Interviewer: The target is a DUF5071 domain-containing protein from Neisseria: MFKDELNEFIRLISDPESELDEWYLSDFKDEHIWKMQSYEAFSCLREAVPYLFAYPRYGYELLEIISALKETSDTTELFYEPGIVPLLIDLYKEDSYLINMVKRIFNCRYGKLSLSG

The starting antibody Fv, with heavy (HC) and light (LC) chains each numbered sequentially, is: VH: QVQLVESGGGVVRPGRSLRLSCAASGFTLSDYEMNWVRQAPGKGLEWVAYIDSPINVIYYRDSVKGRFTISRDDSKNTLYLQMNSLRTEDTAVYYCARGRPLPDVPPLIEHGMAVWGLGTTVTVSS VL: DIVMTQSPLSLSVTPGEPASISCRSSQSRVRGSGNLLVDWYLQKPGHSPQLLIYLVSYRASGVPDRFSGSGSGTEYTLKISRVEAEDVGVYYCMQDTQFPFTFGQGTKLEIK

This is the structural model for those sequences.
Amino acid sequence: MFKDELNEFIRLISDPESELDEWYLSDFKDEHIWKMQSYEAFSCLREAVPYLFAYPRYGYELLEIISALKETSDTTELFYEPGIVPLLIDLYKEDSYLINMVKRIFNCRYGKLSLSG
Amino acid sequence: QVQLVESGGGVVRPGRSLRLSCAASGFTLSDYEMNWVRQAPGKGLEWVAYIDSPINVIYYRDSVKGRFTISRDDSKNTLYLQMNSLRTEDTAVYYCARGRPLPDVPPLIEHGMAVWGLGTTVTVSS
Amino acid sequence: DIVMTQSPLSLSVTPGEPASISCRSSQSRVRGSGNLLVDWYLQKPGHSPQLLIYLVSYRASGVPDRFSGSGSGTEYTLKISRVEAEDVGVYYCMQDTQFPFTFGQGTKLEIK
Repeated sequence: MFKDELNEFIRLISDPESELDEWYLSDFKDEHIWKMQSYEAFSCLREAVPYLFAYPRYGYELLEIISALKETSDTTELFYEPGIVPLLIDLYKEDSYLINMVKRIFNCRYGKLSLSG
Repeated sequence: QVQLVESGGGVVRPGRSLRLSCAASGFTLSDYEMNWVRQAPGKGLEWVAYIDSPINVIYYRDSVKGRFTISRDDSKNTLYLQMNSLRTEDTAVYYCARGRPLPDVPPLIEHGMAVWGLGTTVTVSS
Repeated sequence: DIVMTQSPLSLSVTPGEPASISCRSSQSRVRGSGNLLVDWYLQKPGHSPQLLIYLVSYRASGVPDRFSGSGSGTEYTLKISRVEAEDVGVYYCMQDTQFPFTFGQGTKLEIK
């Protein structure tokens, strides 16, 4: 299952003795994401979002993976709980590169939308 | 309410073994990454070992690799550090510390080692 | 290994005055913006360490707002806007960006 492959990927990049070349992330996308059916990619996208909170040290890799899943899913549907976007913005607020990725992936209208639960 | 209690420290000669325990209460240990951190007398803090069981990540500082083993027993809600081939430079107070929550443990707002035990003292002397 | 170097190593402050502790890393992060993940801990005399700041700039629960953290690249700073007597102890920065996790050598804060 994709969650197992994601866990193995995190284990691999966590290991200081891993010999990762410059293609480690694109290889993961090629092997596990670009081949997915749209509905499969959407399911995996929803599973991957919580990892951003659990593994902030791998925020770059996880946002790239989530971006690829979103692209493959070709979705206009909500794949996250609405309240998490402000938390993601706060989580990565010290990193403008990652903030821009969050805004792009989550279609961030954070300051413009008023949703009441 | 949330608490970590270390035990198993003592005075031993070089080359001997000790097993440290860290009993967790008020939370489920397997929902969090866990660390061992030590402090030699009059010295600073030094990270020793890390466990994140869902993704099967276990790491050690280089000076303890092959001698120390971190593990946990979920049925006892207890973290362990098995310390073999002890050296005088392993003399320290050993703390267990709870790190960030793992995926699916909501709400996630606080990272870092937010919960520490009181420590258990290990003295290795000839 | 990422070496975290604190400055100053000792600090004597009059109550009510500000204090600033810096932590410099031996390297920046290679990917993304180059930023590290940095925590700050206080160890009061005779106590276990306690978390003050996580993820560079977030205050831990129950930490007074006189404590703040900032930084990017290779330099990270803890500031205390008005030092109080209860702030005495040793302050440590730590990076948890990559293994092995590493602490700074500590900064002892005393009251004049």

Designer: Every structure and every effect on binding here is computed rather than measured.

Interviewer: The first step is LC Leu37Glu, in CDR-L1, where the leucine rests against target Pro56 and Arg57. What happens?

Designer: It is predicted to be very damaging, so the starting design remains our reference, the best so far. No reliable pose emerges. A glutamate near an arginine looks attractive, but this spot probably needs a nonpolar surface against the proline.

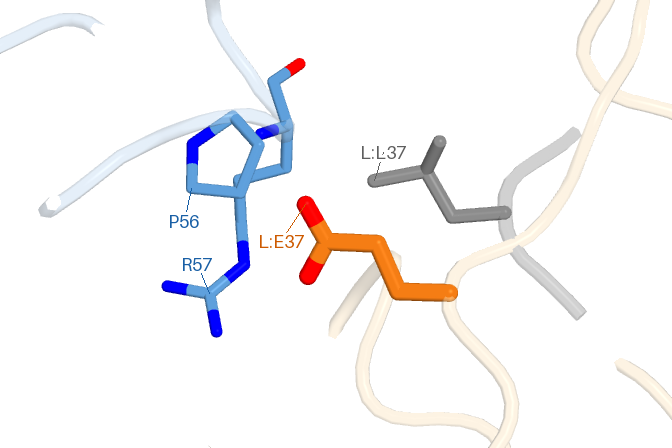
LC Leu37Glu is shown with the old side chain in gray, the new one in orange, and target Pro56 and Arg57 in blue. These views use one predicted model apiece and draw its polar contacts as dashes; the text goes by what most predictions agree on, which may be fewer bonds.

Interviewer: HC Tyr50, in CDR-H2, only grazes target Arg57. What about Tyr50Trp?

Designer: That variant is far less likely to bind than the reference, by the model, and cannot be placed with confidence. So faint a contact doesn't explain the loss, though the tyrosine may support neighbouring binder residues.

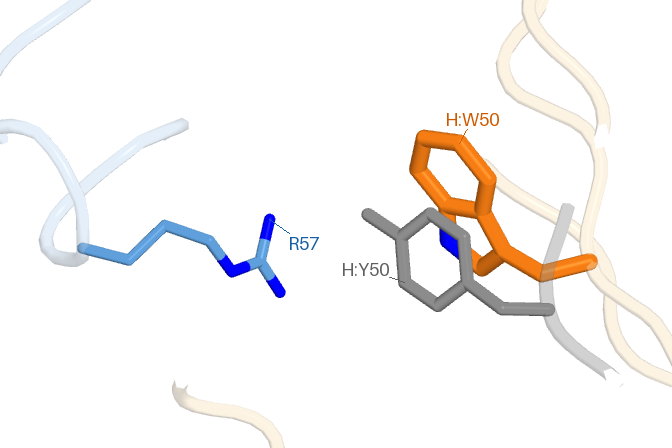
HC Tyr50Trp is shown beside target Arg57.

Interviewer: Next, LC Leu37Gln comes with LC Ser57Asn. The leucine lies against target Pro56 and Arg57, while the CDR-L2 serine hydrogen-bonds to target Glu94.

Designer: Together they are expected to hurt badly, and there is no dependable pose. Neither substitution can be blamed alone, although the result fits a preference for a nonpolar side chain at LC position 37.

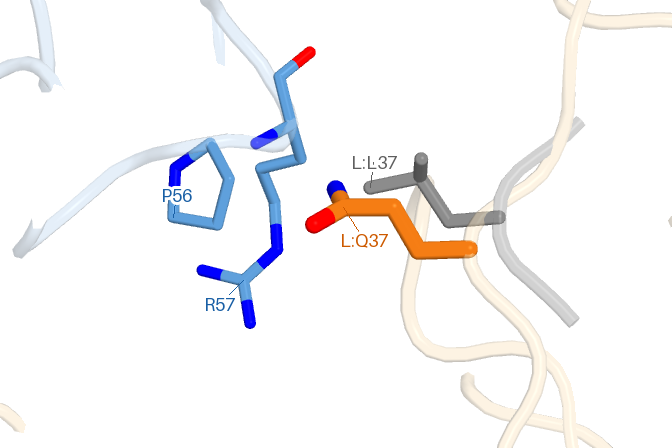
LC Leu37Gln appears with target Pro56 and Arg57.

Interviewer: In CDR-H3, HC Pro103 sits against target Tyr51, Ala54 and Tyr55. How does Pro103Lys fare?

Designer: It is predicted to be tolerated, with no gain, so the reference stays. The lysine finds no lasting partner, and HC Asp104 loses its salt bridge to target Lys3. New contacts may compensate, including HC Leu108 against target Leu87 and a hydrogen bond from LC Ser57 to target Lys93.

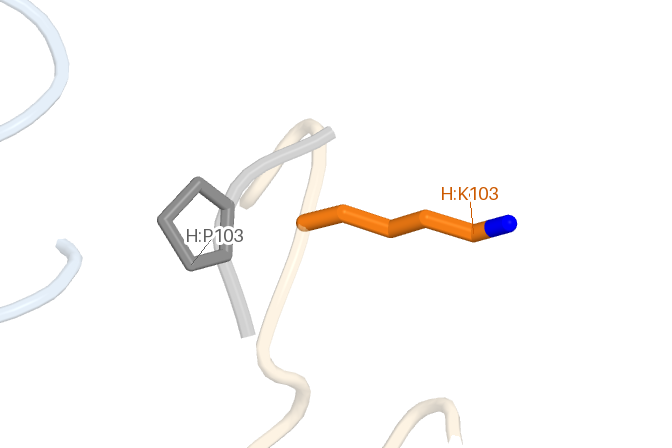
HC Pro103Lys is shown with the old binder laid onto the new pose and no target residue near enough to draw.

Interviewer: What about HC Val57Trp with HC Tyr59Val, in CDR-H2? The valine touches target Arg11 and Ser14. The tyrosine lies along target Ser14, Asp15 and Pro16, hydrogen-bonding to the backbone there.

Designer: The modelled interaction is about as strong as before, and the pair is not kept. The tryptophan covers target Arg11, Ser14 and Asp15, while the new valine makes no steady contact. Added bulk at one position may offset its removal at the other.

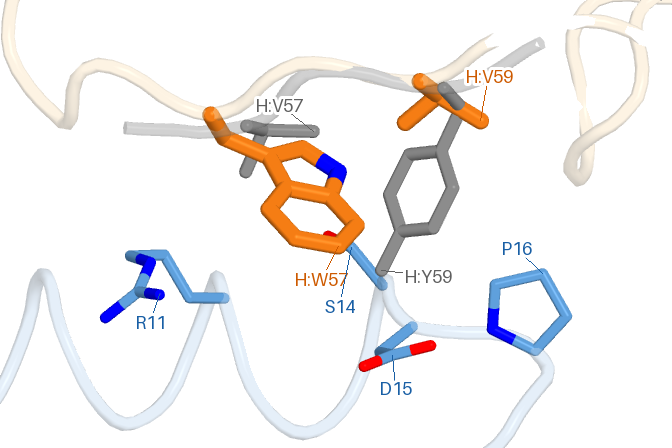
HC Val57Trp and Tyr59Val are shown with target Arg11, Ser14, Asp15 and Pro16.

Interviewer: LC Tyr58, in CDR-L2, leans on target Asp90 and Lys93 and hydrogen-bonds to the backbone of Asp90 and Leu91. What does Tyr58Asn do?

Designer: It is predicted to stabilize the complex greatly, and this variant becomes the reference. The asparagine hydrogen-bonds to target Lys93. HC His111 and LC Leu55 now reach target Leu91, and LC Ser57 settles against target Glu94, although LC Arg31 loses its packing against target Tyr24. A smaller polar side chain may let the surrounding loops sit closer.

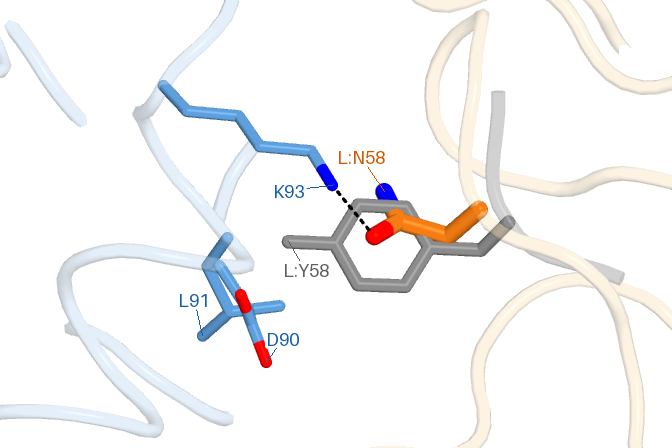
LC Tyr58Asn is shown among target Asp90, Leu91 and Lys93.

Interviewer: HC Asp104, in CDR-H3, forms a salt bridge with target Lys3. And Asp104Tyr?

Designer: The modelled interaction gets weaker than in the new reference. The tyrosine only brushes target Lys3 and Tyr51. Packing gained elsewhere apparently cannot make up for the lost charge pair.

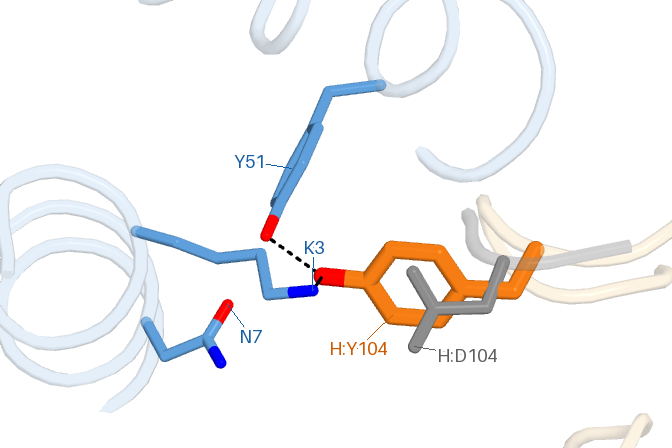
HC Asp104Tyr appears with target Lys3, Asn7 and Tyr51.

Interviewer: HC Ile55His changes a CDR-H2 residue nestled against target Asn7, Ile10 and Tyr55. What is the prediction?

Designer: It is expected to hurt. The histidine hydrogen-bonds to target Asn7 and Tyr55 but gives up Ile10, and HC Pro107 comes away from target Phe53. Nonpolar packing seems to be worth more here than added hydrogen bonds, which must compete with water.

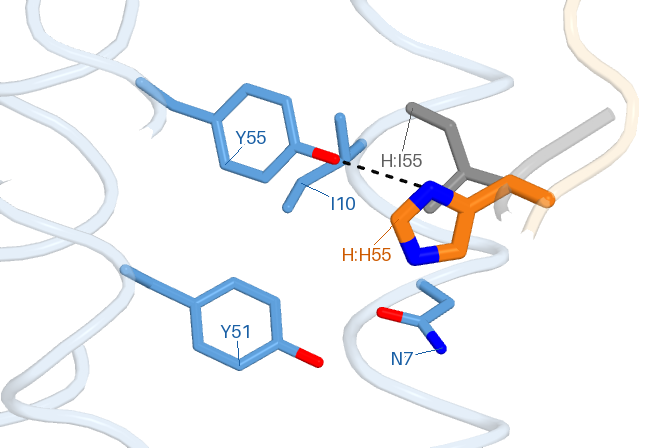
HC Ile55His is shown with target Asn7, Ile10, Tyr51 and Tyr55.

Interviewer: The next step pairs HC Asn56Asp with HC Pro107Ile. The CDR-H2 asparagine skims target Arg11, and the CDR-H3 proline rests on target Phe53.

Designer: The pair is predicted to be tolerated, leaving the reference unchanged. The aspartate still only skims Arg11, with no salt bridge, and the isoleucine takes over the Phe53 contact. HC His111 loses its hydrogen bond to the target backbone, but each new residue seems to do much the same job as the old.

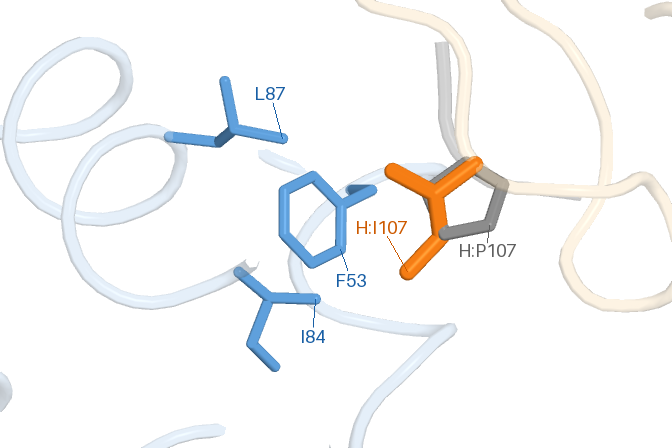
HC Pro107Ile is shown near target Phe53, Ile84 and Leu87.

Interviewer: HC Asp52, in CDR-H2, hydrogen-bonds to target Tyr55. How does Asp52Asn compare?

Designer: This substitution is predicted to be advantageous, and it joins LC Tyr58Asn in the reference. The hydrogen bond survives, while HC Leu102 gains contact with target Tyr55 and HC Val57 with target Ser14. A neutral amide probably costs less to bury than a charged carboxylate.

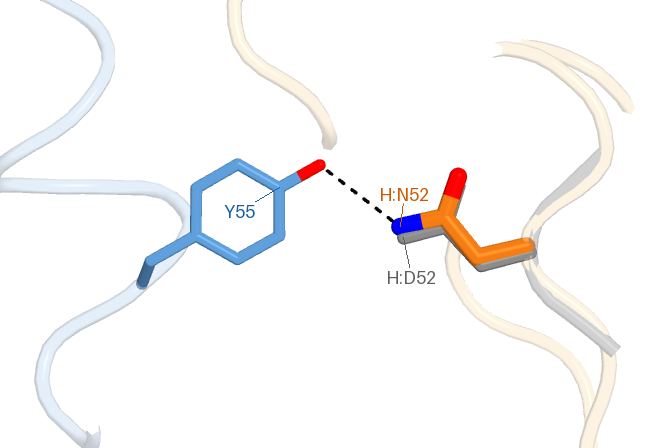
HC Asp52Asn appears beside target Tyr55.

Interviewer: What about Leu102Phe, at that HC leucine in CDR-H3 now touching target Tyr55?

Designer: It is predicted to destabilize the complex severely, and no trustworthy pose is found. The larger, rigid ring may not fit the space beside Tyr55.

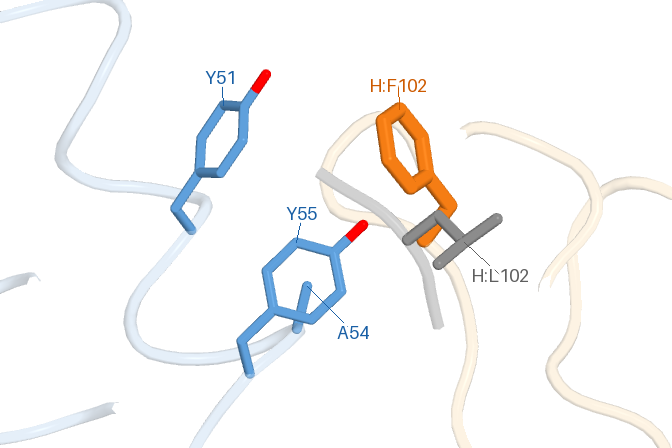
HC Leu102Phe is shown with target Tyr51, Ala54 and Tyr55.

Interviewer: LC Phe99, in CDR-L3, lightly touches target Ser14, Pro16 and Tyr58. What follows from Phe99Ile?

Designer: By the model, the variant is less likely to bind. The isoleucine stays near target Ser14 and Pro16 but no longer reaches Tyr58, and HC Leu102 loses target Tyr55. The ring may help seat the binder despite its light contacts.

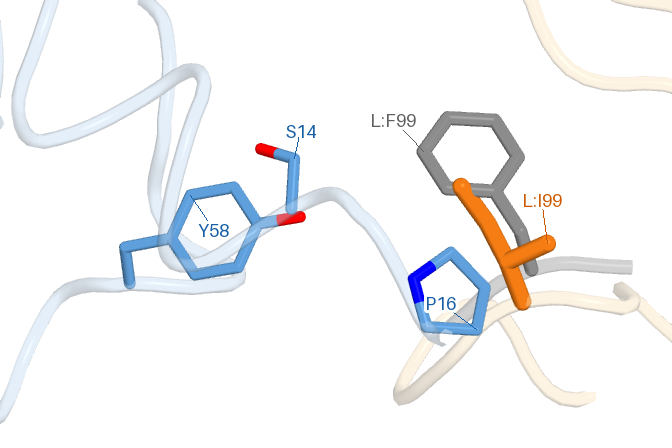
LC Phe99Ile is shown with target Ser14, Pro16 and Tyr58.

Interviewer: In CDR-L1, LC Arg29 hydrogen-bonds to the backbone of target Arg57. What does Arg29Leu do?

Designer: The modelled interaction gets much weaker. Leucine's side chain cannot make that bond and finds no stable contact. The salt bridge from LC Asp96 to target Arg57 also disappears, suggesting that LC Arg29 helps organize this patch.

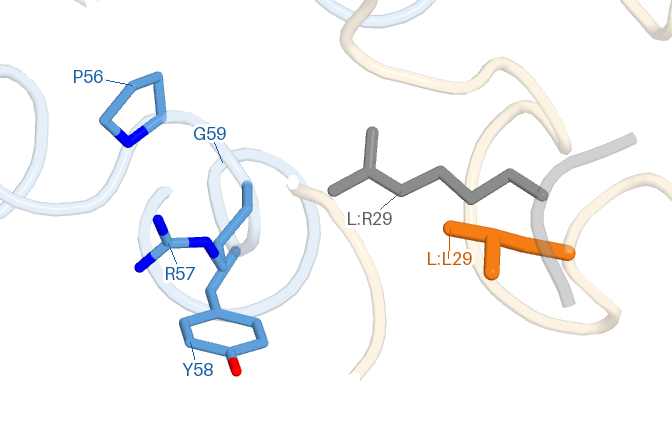
LC Arg29Leu appears with target Pro56, Arg57, Tyr58 and Gly59.

Interviewer: Now HC Pro103Leu comes with LC Asp96Gln. The proline contacts target Pro50, Tyr51, Ala54 and Tyr55. The CDR-L3 aspartate holds target Arg57 through a salt bridge and a hydrogen bond from its own backbone.

Designer: The combination is predicted to be highly damaging, and its pose is too uncertain to read. Losing the charge pair is a plausible cause, but the leucine could also disturb CDR-H3, even though lysine is tolerated there. This step cannot separate them.

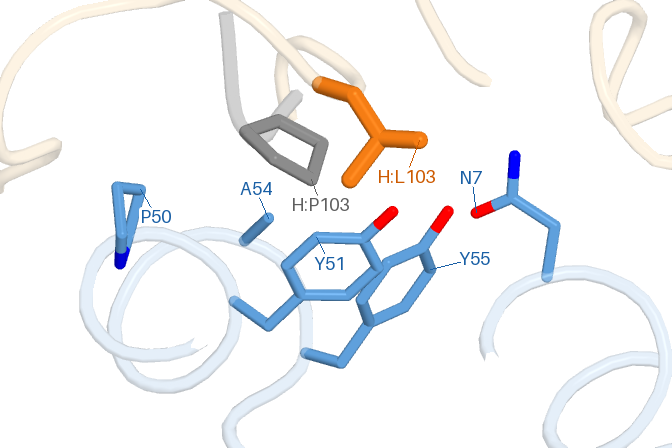
HC Pro103Leu is shown with target Asn7, Pro50, Tyr51, Ala54 and Tyr55.

Interviewer: And HC Tyr50Asp with LC Thr97Asp, in CDR-H2 and CDR-L3? Both old residues just reach target Arg57.

Designer: These are expected to hurt a great deal. HC Asp50 has no steady contact, LC Asp97 only grazes Arg57, and packing against target Ser14, Tyr55 and Pro56 is reduced. Either substitution could be responsible. With HC Glu33 and LC Asp96 already paired with that arginine, more acids may simply crowd like charges together.

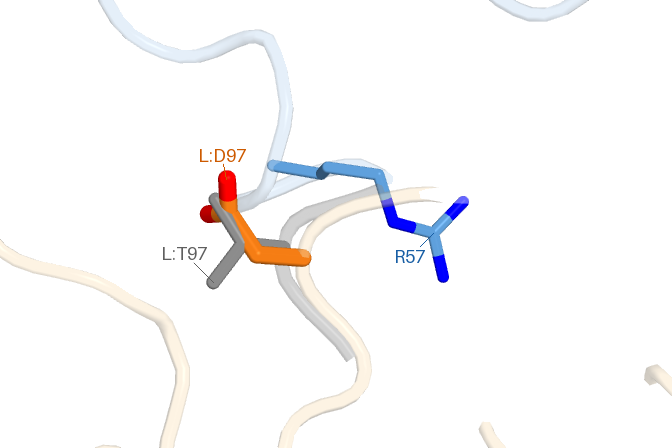
LC Thr97Asp is shown beside target Arg57.

Interviewer: LC Arg31, in CDR-L1, lies against target Tyr24 in the reference. How does Arg31His fare?

Designer: Binding becomes far less likely, by the model. The histidine sits on a different patch, touching target Ile13, Pro16 and Leu20 and hydrogen-bonding to the backbone of Asp15 and Ser18. Meanwhile HC Ile55, Val57 and Leu102 lose target Ile10, Ser14 and Tyr55, respectively. The new contacts probably reflect a shifted pose that suits the HC poorly.

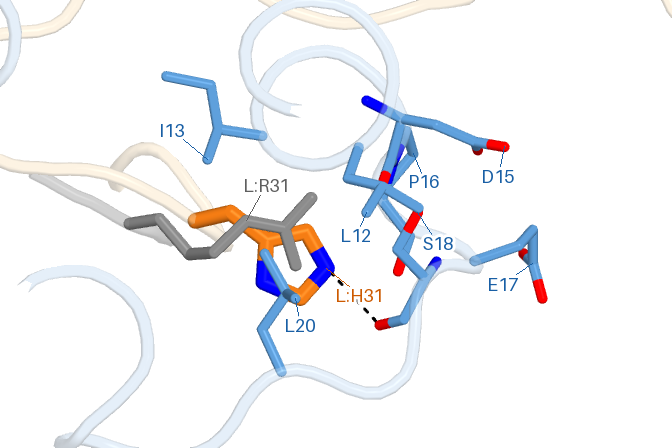
LC Arg31His is shown with the old binder laid onto the new pose, near target Ile13, Asp15, Pro16, Ser18 and Leu20.

Interviewer: What about HC Val57Ala with HC Leu108Thr? The CDR-H2 valine touches target Arg11 and Ser14, while the CDR-H3 leucine has no consistent partner in the reference.

Designer: The pair is expected to help and is carried forward. The alanine only brushes target Arg11 and Ser14, as the threonine does Phe53. HC Tyr59 gains hydrogen bonds to target Ser14 and the Arg11 backbone, and HC Ile55 trades target Tyr55 for Arg11. Alanine may let CDR-H2 approach the helix, and threonine may suit an exposed position, but neither can be credited alone.

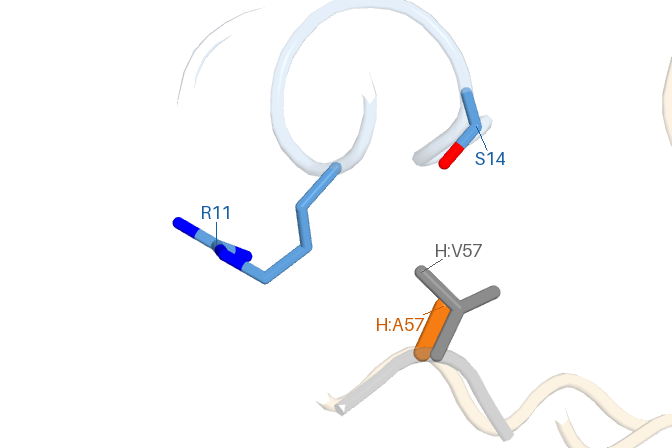
HC Val57Ala appears with target Arg11 and Ser14.

Interviewer: Which design comes out best overall?

Designer: The one carrying LC Tyr58Asn with HC Asp52Asn, Val57Ala and Leu108Thr. Its modelled interaction is much stronger than the starting design's, and its interface is predicted with confidence. Its sequence is: VH: QVQLVESGGGVVRPGRSLRLSCAASGFTLSDYEMNWVRQAPGKGLEWVAYINSPINAIYYRDSVKGRFTISRDDSKNTLYLQMNSLRTEDTAVYYCARGRPLPDVPPTIEHGMAVWGLGTTVTVSS VL: DIVMTQSPLSLSVTPGEPASISCRSSQSRVRGSGNLLVDWYLQKPGHSPQLLIYLVSNRASGVPDRFSGSGSGTEYTLKISRVEAEDVGVYYCMQDTQFPFTFGQGTKLEIK

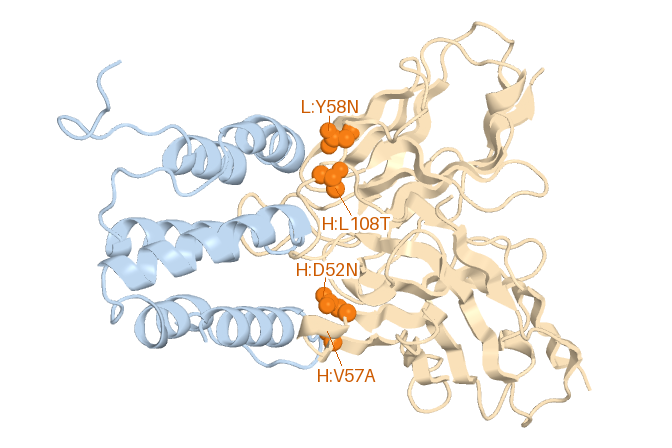
The whole final complex is shown with the target in pale blue, the binder in pale orange, and side chains that differ from the start as orange spheres.

Interviewer: So what does this target want from a binder?

Designer: The predictions favor a close fit around the target loop from Tyr55 to Arg57. That means acids at HC 33 and LC 96 to pair with target Arg57, arginine at LC 29, leucines at LC 37 and HC 102, and a neutral hydrogen-bonding amide at HC 52.

Around that core, they favor nonpolar HC Ile55 against the target's first helix, acidic HC Asp104 opposite target Lys3, and a small polar residue at LC 58 beside target Lys93. Small HC Ala57 and polar HC Thr108 are favored as a pair. HC Tyr50, LC Arg31 and LC Phe99 appear worth keeping despite their modest contacts.

They disfavor polar replacements for LC Leu37 or HC Ile55, more bulk at HC 50 or 102, and the extra pair of acids near target Arg57. A new contact is expected to be of little use if it costs the packing that seats the rest of the binder.